# Design review: a nanobody against a Geodermatophilaceae FHA domain-containing protein

The target is an FHA domain-containing protein from Geodermatophilaceae: MDQLTGVLVRGRRPPLGLVVLDTGSTFVLDDDYLLGRDPENDPEVREGRLRPLRLDDNSGTMSRAHLEIRLQGWDVAVVDRGSANGTYVAAPGQQGWSAVVPQQPFVLGAGTQVGIGRRTFTFESPHGRL

The starting nanobody, numbered sequentially rather than by an antibody scheme: QVQLVESGGGVVQAGGSLRLSCAASGSIGRILTMAWYRQAPGNVRRLVAAINTAYGYPNYEDSVRGRFTISRDNAENTVSLQMNSLKPEDTAIYYCNVLLLRGSIFDLYDSWGQGTQVTVSS

The two are predicted to dock like this:
């Protein structure tokens, strides 16, 4: 049985925020996710370590298993899985887009936009634009 | 506008090697990825290899992994594909592709070369 002493357990804590997709759909960040064009057959998903979030991308510029969203303590981080076209971020007010380092966690600040393939999402937090 | 010029295609016997090269010129915006695709007769164009411009991170189709190597040269506007241990199923038109980011909105553009024929005879 998990305990809250010094360690947060998913579903027993305030949400870390929302993912707001470019389509307007929203997801509460309550678990670790694998985003991509076809993430369901990834070993981490099949073994239950990541929940799949399929994003439609008719252009094919998004990789099948493109980006992880990981809950790390109180932080929300993204990890590019070595995608063909990369993962890009823009903080609120930022001019242009910065590439994240593949396979390295990048902690999202509230309001950060994330671009993968021809899709984007924004991270929103309880202290930001929620 | 980006113009892409491929070179290095041709006819080779199975087991042989070819090196494809692609030079990008013109109004080169922010290139995110340089890539090679191929299209065999009656099939769709499929990714062969891609390389990220920020960190030089290569990606390969499974059927070419270990045989093909994608690289960028020092000029950063030329991408090459070294193709070793060629097989008849590698026969295709090979296309250079760049993926560009334009403007402050996340909007991606493709630019394509004219294609270069690679034929691998048994």
């Amino acid at each position: 049985m998990d305990q809250l002493t010094g360690v947060l357990v998913r579903g027993r804590r305030p949400p870390l925020g929302l993912v707001v997709l470019d389509t307007g759909s929203t997801f509460v960040l309550d678990d670790d996710y694998l985003l991509g064009r076809d993430p369901e057959n990834d070993p981490e998903v099949r073994e239950g370590r990541l929940r799949p979030l399929r994003l439609d991308d008719n252009s094919g510029t998004m990789s099948r298993a493109h980006l992880e969203i990981r809950l790390q303590g109180w932080d929300v981080a993204v990890v590019d899985r070595g995608s063909a076209n990369g993962t890009y971020v823009a903080a609120p007010g930022q001019q242009g887009w910065s590439a994240v380092v593949p396979q390295q966690p990048f902690v999202l600040g509230a309001g950060t936009q994330v671009g993968i393939g021809r899709r984007t999402f924004t991270f929103e937090s309880p202290h930001g634009r929620l | 506008q980006v113009q892409l010029v491929e070179s290095g295609g041709g006819v080779v016997q199975a087991g042989g090697s070819l090196r494809l090269s692609c030079a990008a010129s013109g109004s080169i915006g922010r290139i995110l990825t340089m890539a090679w695709y191929r299209q065999a007769p009656g099939n769709v164009r499929r990714l062969v290899a891609a390389i990220n411009t920020a960190y030089g991170y290569p990606n390969y189709e499974d059927s070419v992994r270990g045989r093909f190597t994608i690289s960028r040269d020092n000029a950063e506007n030329t991408v090459s594909l070294q193709m070793n241990s060629l097989k008849p199923e590698d026969t295709a038109i090979y296309y250079c592709n760049v993926l560009l980011l334009r403007g402050s909105i996340f909007d991606l553009y493709d630019s394509w070369g004219q294609g270069t024929q690679v034929t691998v005879s048994s």

All structures and binding outcomes here are computed predictions, with no measurements behind them.

## Trial 1: L99M

As far as binding the target goes, L99M in CDR3 is predicted to be detrimental. The binder's L99 rests against target T61 and N85, while the methionine variant cannot be placed reliably. A branched, less flexible side chain may fit these loops better.

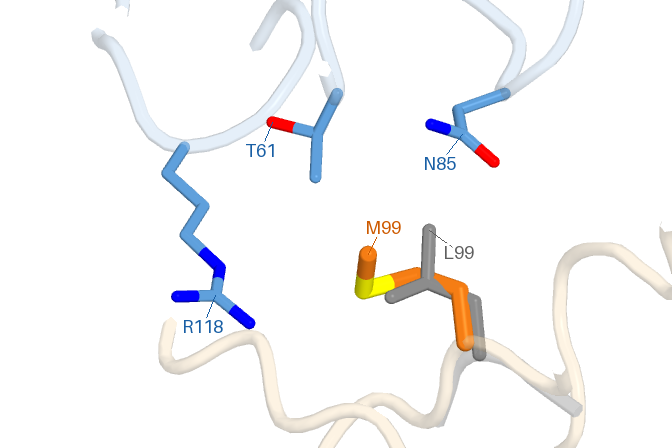
L99M beside target T61, N85 and R118, with the old side chain gray, the new one orange and target residues blue. Each close-up shows one of several predicted models, with close polar atoms joined by dashes; the text counts only contacts that most of the models share.

## Trial 2: R30Y

Given R30Y in CDR1, the variant is expected to fall short of the baseline in binding. The binder's R30 hydrogen-bonds to the backbone of target W97, and with tyrosine the complex is uncertain. Arginine's long, flexible reach probably suits that bond better than a rigid ring does.

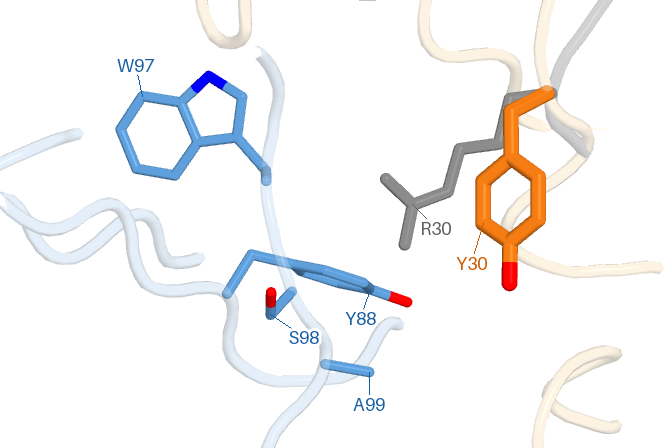
R30Y, overlaid on the baseline pose, near target Y88, W97, S98 and A99.

## Trial 3: G56D

Note: G56D in CDR2 is expected to strengthen the complex greatly, and it joins the baseline. Neither glycine nor aspartate makes lasting contact with the target. Elsewhere, binder T33 settles against target N85 but loses its hydrogen bond to the target's A84 backbone, and binder L99 leaves target T61. These shifts do not explain the gain, which might come from the shape or stiffness of CDR2.

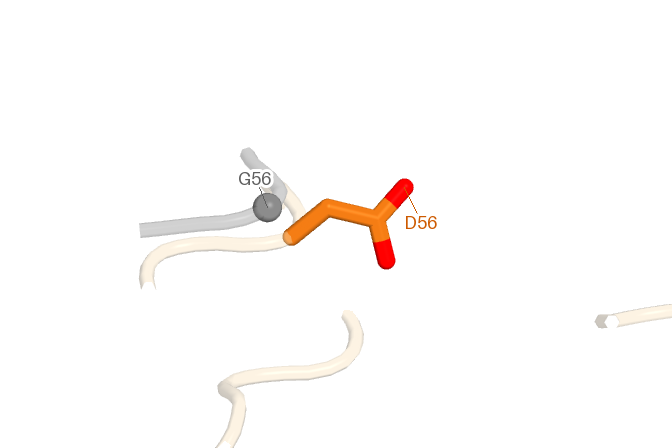
G56D, with no target residue close enough to draw.

## Trial 4: L108D

For binding, L108D in CDR3 is predicted to be severely detrimental. The binder's L108 hydrogen-bonds through its backbone to target R118. An aspartate near arginine might promise a salt bridge, but no dependable binding geometry emerges. Leucine may help hold this stretch of backbone in position.

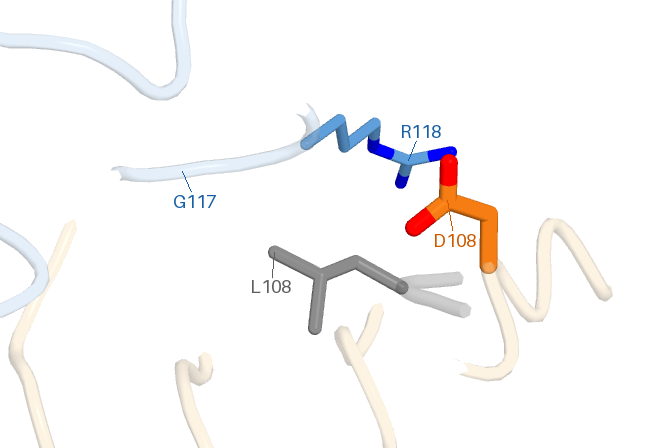
L108D beside target G117 and R118.

## Trial 5: L32F, Y55M, L99H and L108Y

Given L32F, Y55M, L99H and L108Y, spanning all three CDRs, binding is expected to fall far short of the baseline. Beforehand, binder L32 meets target Y88, L99 meets target N85, and the L108 backbone bonds to target R118. Binder Y55 lies along target A99 to P102 and hydrogen-bonds to the A99 backbone, which methionine has no hydroxyl to do. The variant's placement is unresolved, and no single change can be blamed.

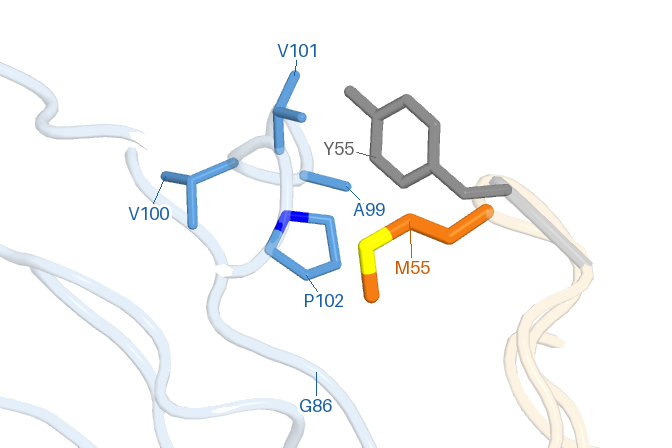
Y55M, overlaid on the baseline pose, near target G86 and A99 to P102.

## Trial 6: L101I

Note: L101I in CDR3 is expected to weaken the complex. Both leucine and isoleucine lean on target W97, so the contacts leave the loss unexplained. Branching closer to the backbone may subtly worsen the fit against the indole ring.

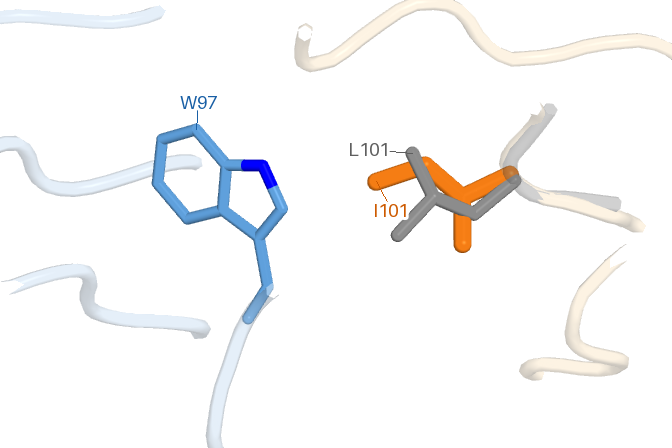
L101I beside target W97.

## Trial 7: L108E

As far as binding goes, L108E in CDR3 is predicted to be highly detrimental. The baseline's backbone bond to target R118 cannot be confirmed, because the variant has no trustworthy pose. Glutamate reaches farther than aspartate yet also fares badly, suggesting that short reach is not the problem in trial 4.

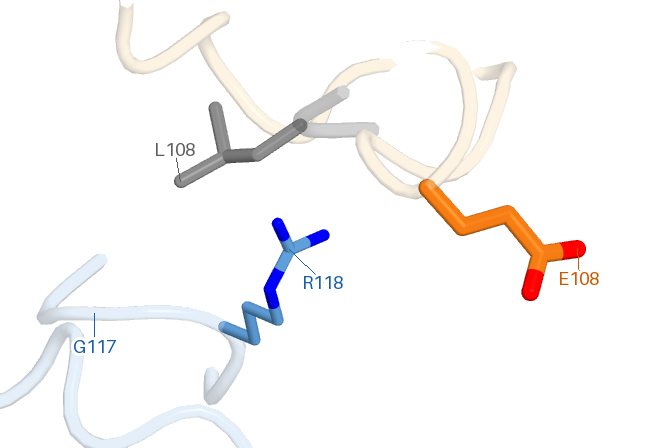
L108E, overlaid on the baseline pose, near target G117 and R118.

## Trial 8: L32N

With L32N in CDR1, the variant is expected to bind far less well than the baseline. The binder's L32 sits against target Y88, whereas the asparagine variant finds no clear arrangement on the target. A polar amide is probably a poor substitute for hydrocarbon against that ring.

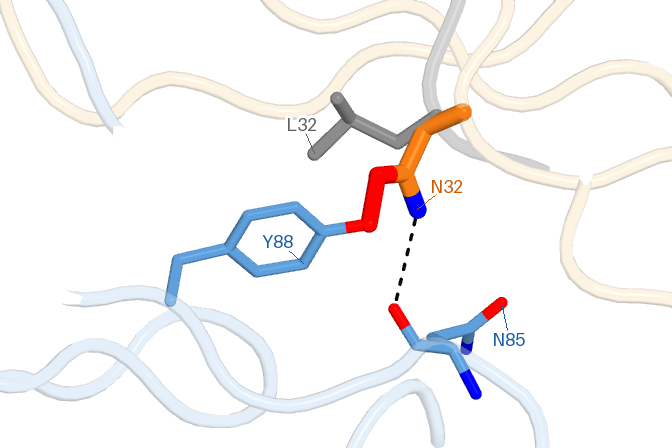
L32N beside target N85 and Y88.

## Trial 9: F106L

Note: F106L in CDR3 is expected to weaken the complex sharply. The binder's F106 nestles among target Y88, W97, G115 and T120, and with leucine the binding mode becomes uncertain. Hydrophobicity alone seems insufficient here, perhaps because only a broad, flat ring spans these residues.

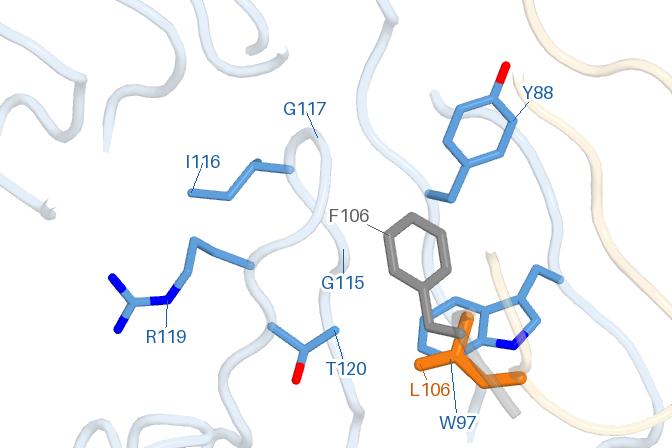
F106L among target residues including Y88, W97, G115 and T120.

## Trial 10: T33V, N52L, Y55S and L99K

In binding terms, T33V, N52L, Y55S and L99K together are predicted to be very detrimental. In CDR1, valine lacks the hydroxyl with which T33 can bond to target N85. In CDR2, N52 only grazes target A84, while serine removes the ring covering target A99 to P102. In CDR3, lysine puts a charge where leucine meets target N85. Without a reliable pose, these possible costs cannot be separated.

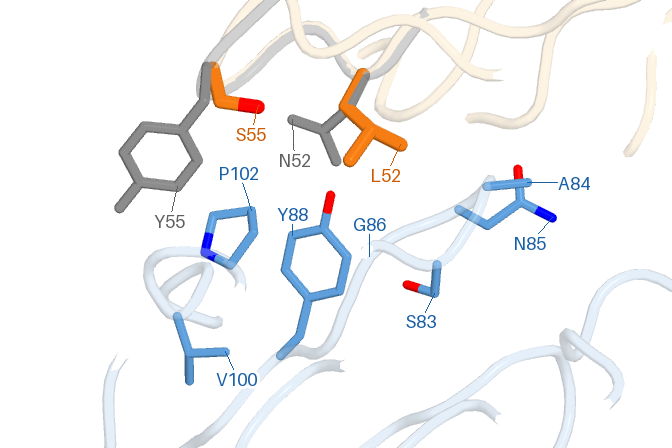
Y55S and N52L, overlaid on the baseline pose, near target S83 to G86, Y88, V100 and P102.

## Trial 11: Y109E

Given Y109E in CDR3, the variant is expected to roughly equal the baseline in binding, and the baseline stays as it is. Both tyrosine and glutamate merely brush target R118. The position seems too peripheral for the added charge to form a useful salt bridge.

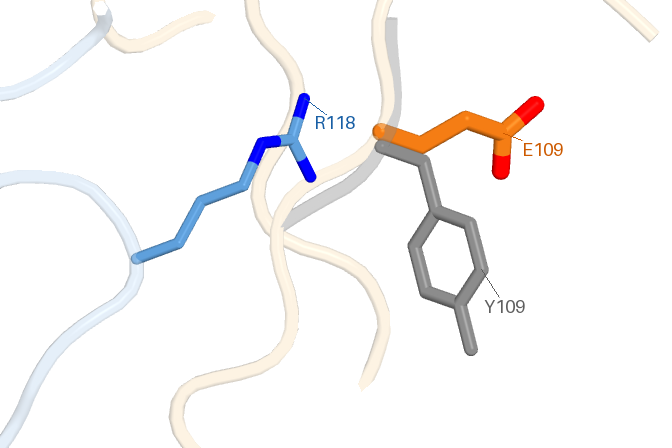
Y109E beside target R118.

## Trial 12: L32T

Note: L32T in CDR1 is expected to weaken the complex. Threonine keeps leucine's contact with target Y88 but offers less nonpolar surface. Its methyl group may explain why the penalty is milder than with asparagine.

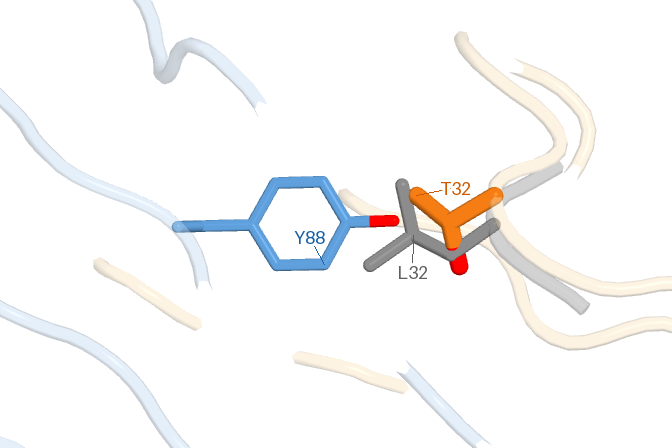
L32T beside target Y88.

## Trial 13: Y55N, D56G, R102D and S104E

As far as binding goes, Y55N and D56G in CDR2 with R102D and S104E in CDR3 are predicted to be strongly detrimental. The set removes the ring lying on target A99 to P102 and reverses trial 3. In the baseline, binder R102 has no stable target partner, and S104 bonds to target W97 through its own backbone. The variant cannot be positioned with confidence; the CDR2 changes are plausible causes, but neither is isolated here.

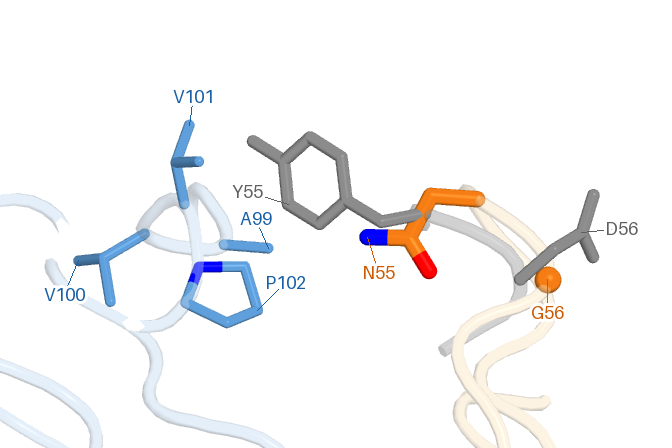
Y55N and D56G, overlaid on the baseline pose, near target A99 to P102.

## Trial 14: N52Q

Given N52Q in CDR2, the variant is expected to far surpass the baseline in binding, and the change is kept alongside G56D. Asparagine hardly reaches target A84, whereas glutamine hydrogen-bonds to the target's S83 backbone and lies against its N85 and G86. The extra methylene apparently carries the same amide far enough to engage this loop.

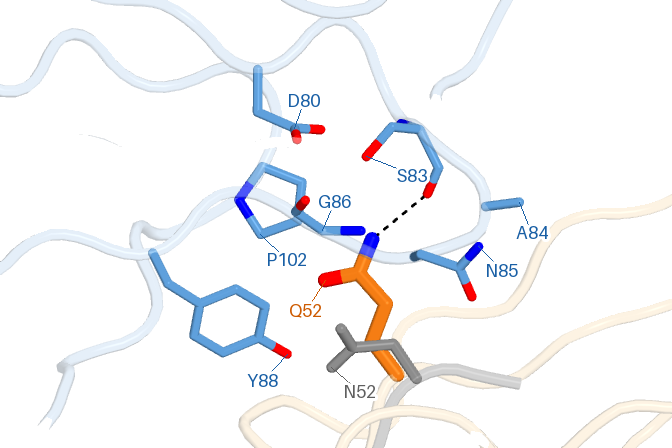
N52Q among target residues including S83, A84, N85 and G86.

## Trial 15: L108W

Note: L108W in CDR3 is expected to weaken the complex greatly. In this baseline, L108 both rests on target R118 and bonds to it through the binder's backbone. Tryptophan keeps these interactions, reaches target Y88, G115 and G117, and hydrogen-bonds to the G117 backbone. The added contacts do not account for the loss, though the bulky ring might crowd binder F106, which also uses target Y88 and G115.

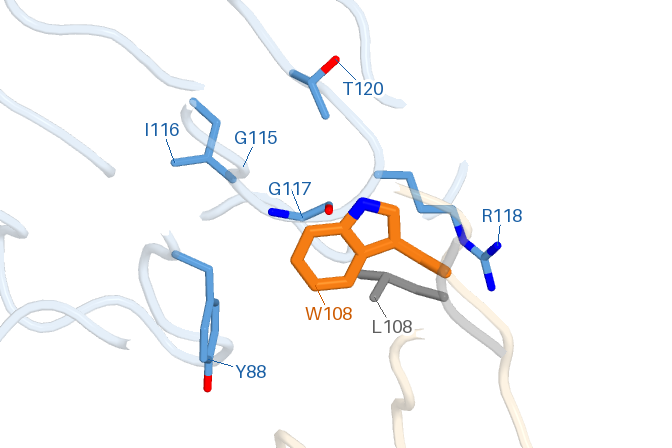
L108W beside target Y88, G115 to R118 and T120.

## Trial 16: L32I, Y57R, L108S and Y109D

For binding, the combination of L32I, Y57R, L108S and Y109D is predicted to be severely detrimental. In CDR2, Y57 fits against target G82 and P102 and hydrogen-bonds to target Q103, a dual role arginine may not reproduce. The other changes alter the leucines at target Y88 and R118, along with peripheral Y109. No convincing complex emerges, so each change's share is unknown.

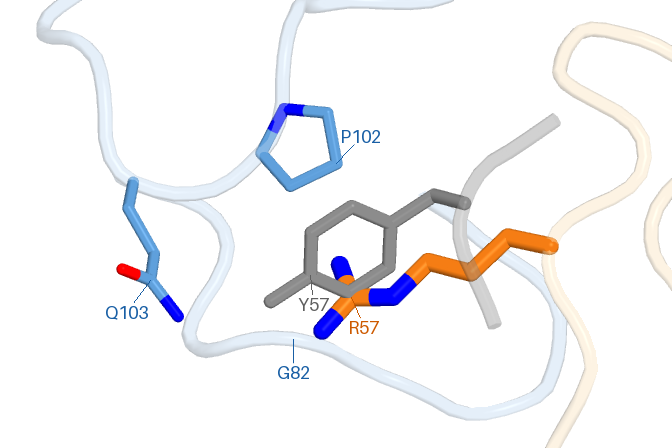
Y57R beside target G82, P102 and Q103.

## Trial 17: I28T, T53V, I105E and Y109E

Given I28T, T53V, I105E and Y109E, the variant is expected to surpass the baseline in binding, and all four are carried forward. Before and after, binder positions 28 (CDR1) and 53 (CDR2) make no persistent contact, while CDR3 positions 105 and 109 only skim target W97 and R118, respectively. Elsewhere, binder A50 now meets target A84, and binder L99 regains target T61. The benefit may be indirect and cannot be assigned to one change.

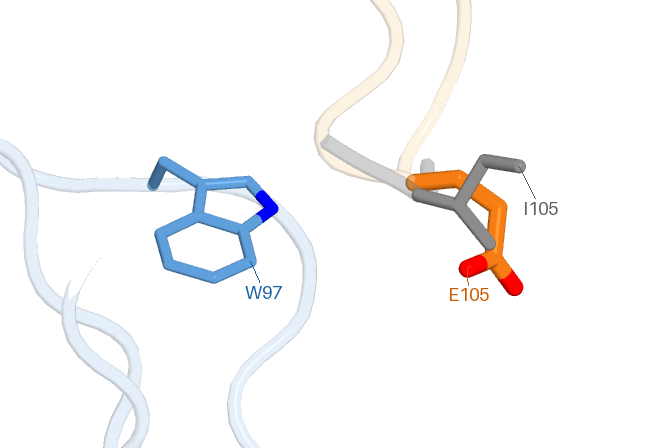
I105E beside target W97.

## Trial 18: L32D, L99F, S104T and D110E

Note: L32D in CDR1 with L99F, S104T and D110E in CDR3 is expected to weaken the complex severely. The first three keep their target partners, but the D110 salt bridge to target R118 dwindles to a glancing contact with E110. Binder T33 loses its hydrogen bond to target N85, and binder Q52 loses its hold on target S83 and N85, although binder L101 gains target Y88. The lost polar interactions plausibly matter, but the responsible change is not isolated.

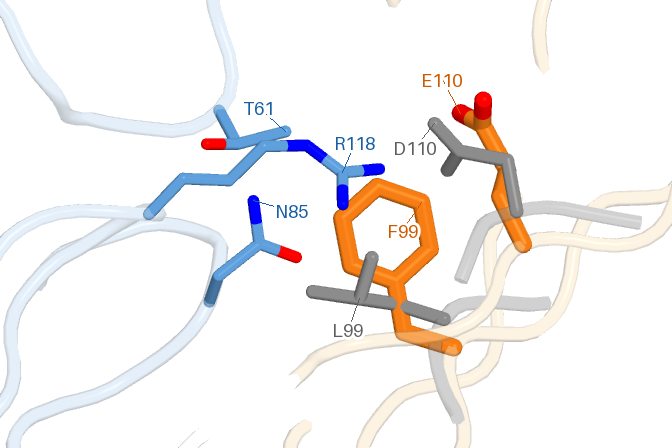
L99F and D110E beside target T61, N85 and R118.

## The final design and what the target wants

The best design comes from trial 17 and is predicted to bind far better than the start, with a confidently modelled interface. It carries I28T, N52Q, T53V, G56D, I105E and Y109E.

Final sequence: QVQLVESGGGVVQAGGSLRLSCAASGSTGRILTMAWYRQAPGNVRRLVAAIQVAYDYPNYEDSVRGRFTISRDNAENTVSLQMNSLKPEDTAIYYCNVLLLRGSEFDLEDSWGQGTQVTVSS

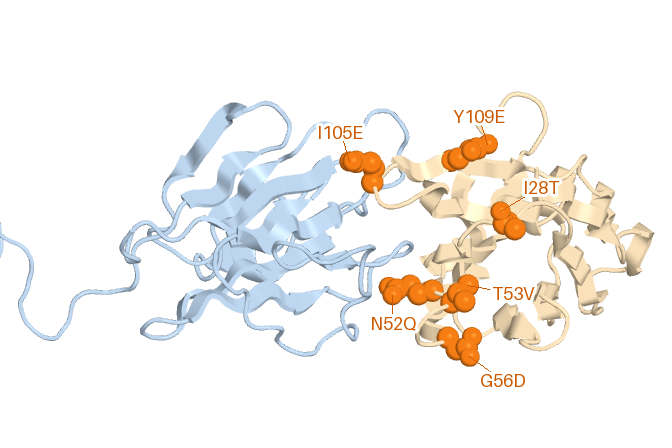
The final complex, with the target pale blue, the binder pale orange and side chains that differ from the start as orange spheres.

Around target Y88 and W97, the predictions favor a nonpolar binder patch of aromatic F106 with L32 and L101, plus R30 reaching the target backbone. Along the target's G82 to G86 loop, they favor the longer amide of binder Q52, accompanied by hydrogen bonds from T33 and N59 and packing from A50 and L99. Binder Y55 and Y57 supply rings and hydrogen bonds along target A99 to Q103, while binder L108 and acidic D110 hold target R118. Of these, T33, Y55, Y57 and D110 are varied only in combinations, and A50 and N59 not at all.

The predictions also favor aspartate over glycine at binder position 56, despite its lack of steady contact, and tolerate glutamate at 105 and 109. They disfavor polar residues at 32, acids or tryptophan at 108, tyrosine at 30, and even the conservative L99M, L101I and F106L. Neither extra contacts nor an opposite charge nearby is enough to ensure better predicted binding.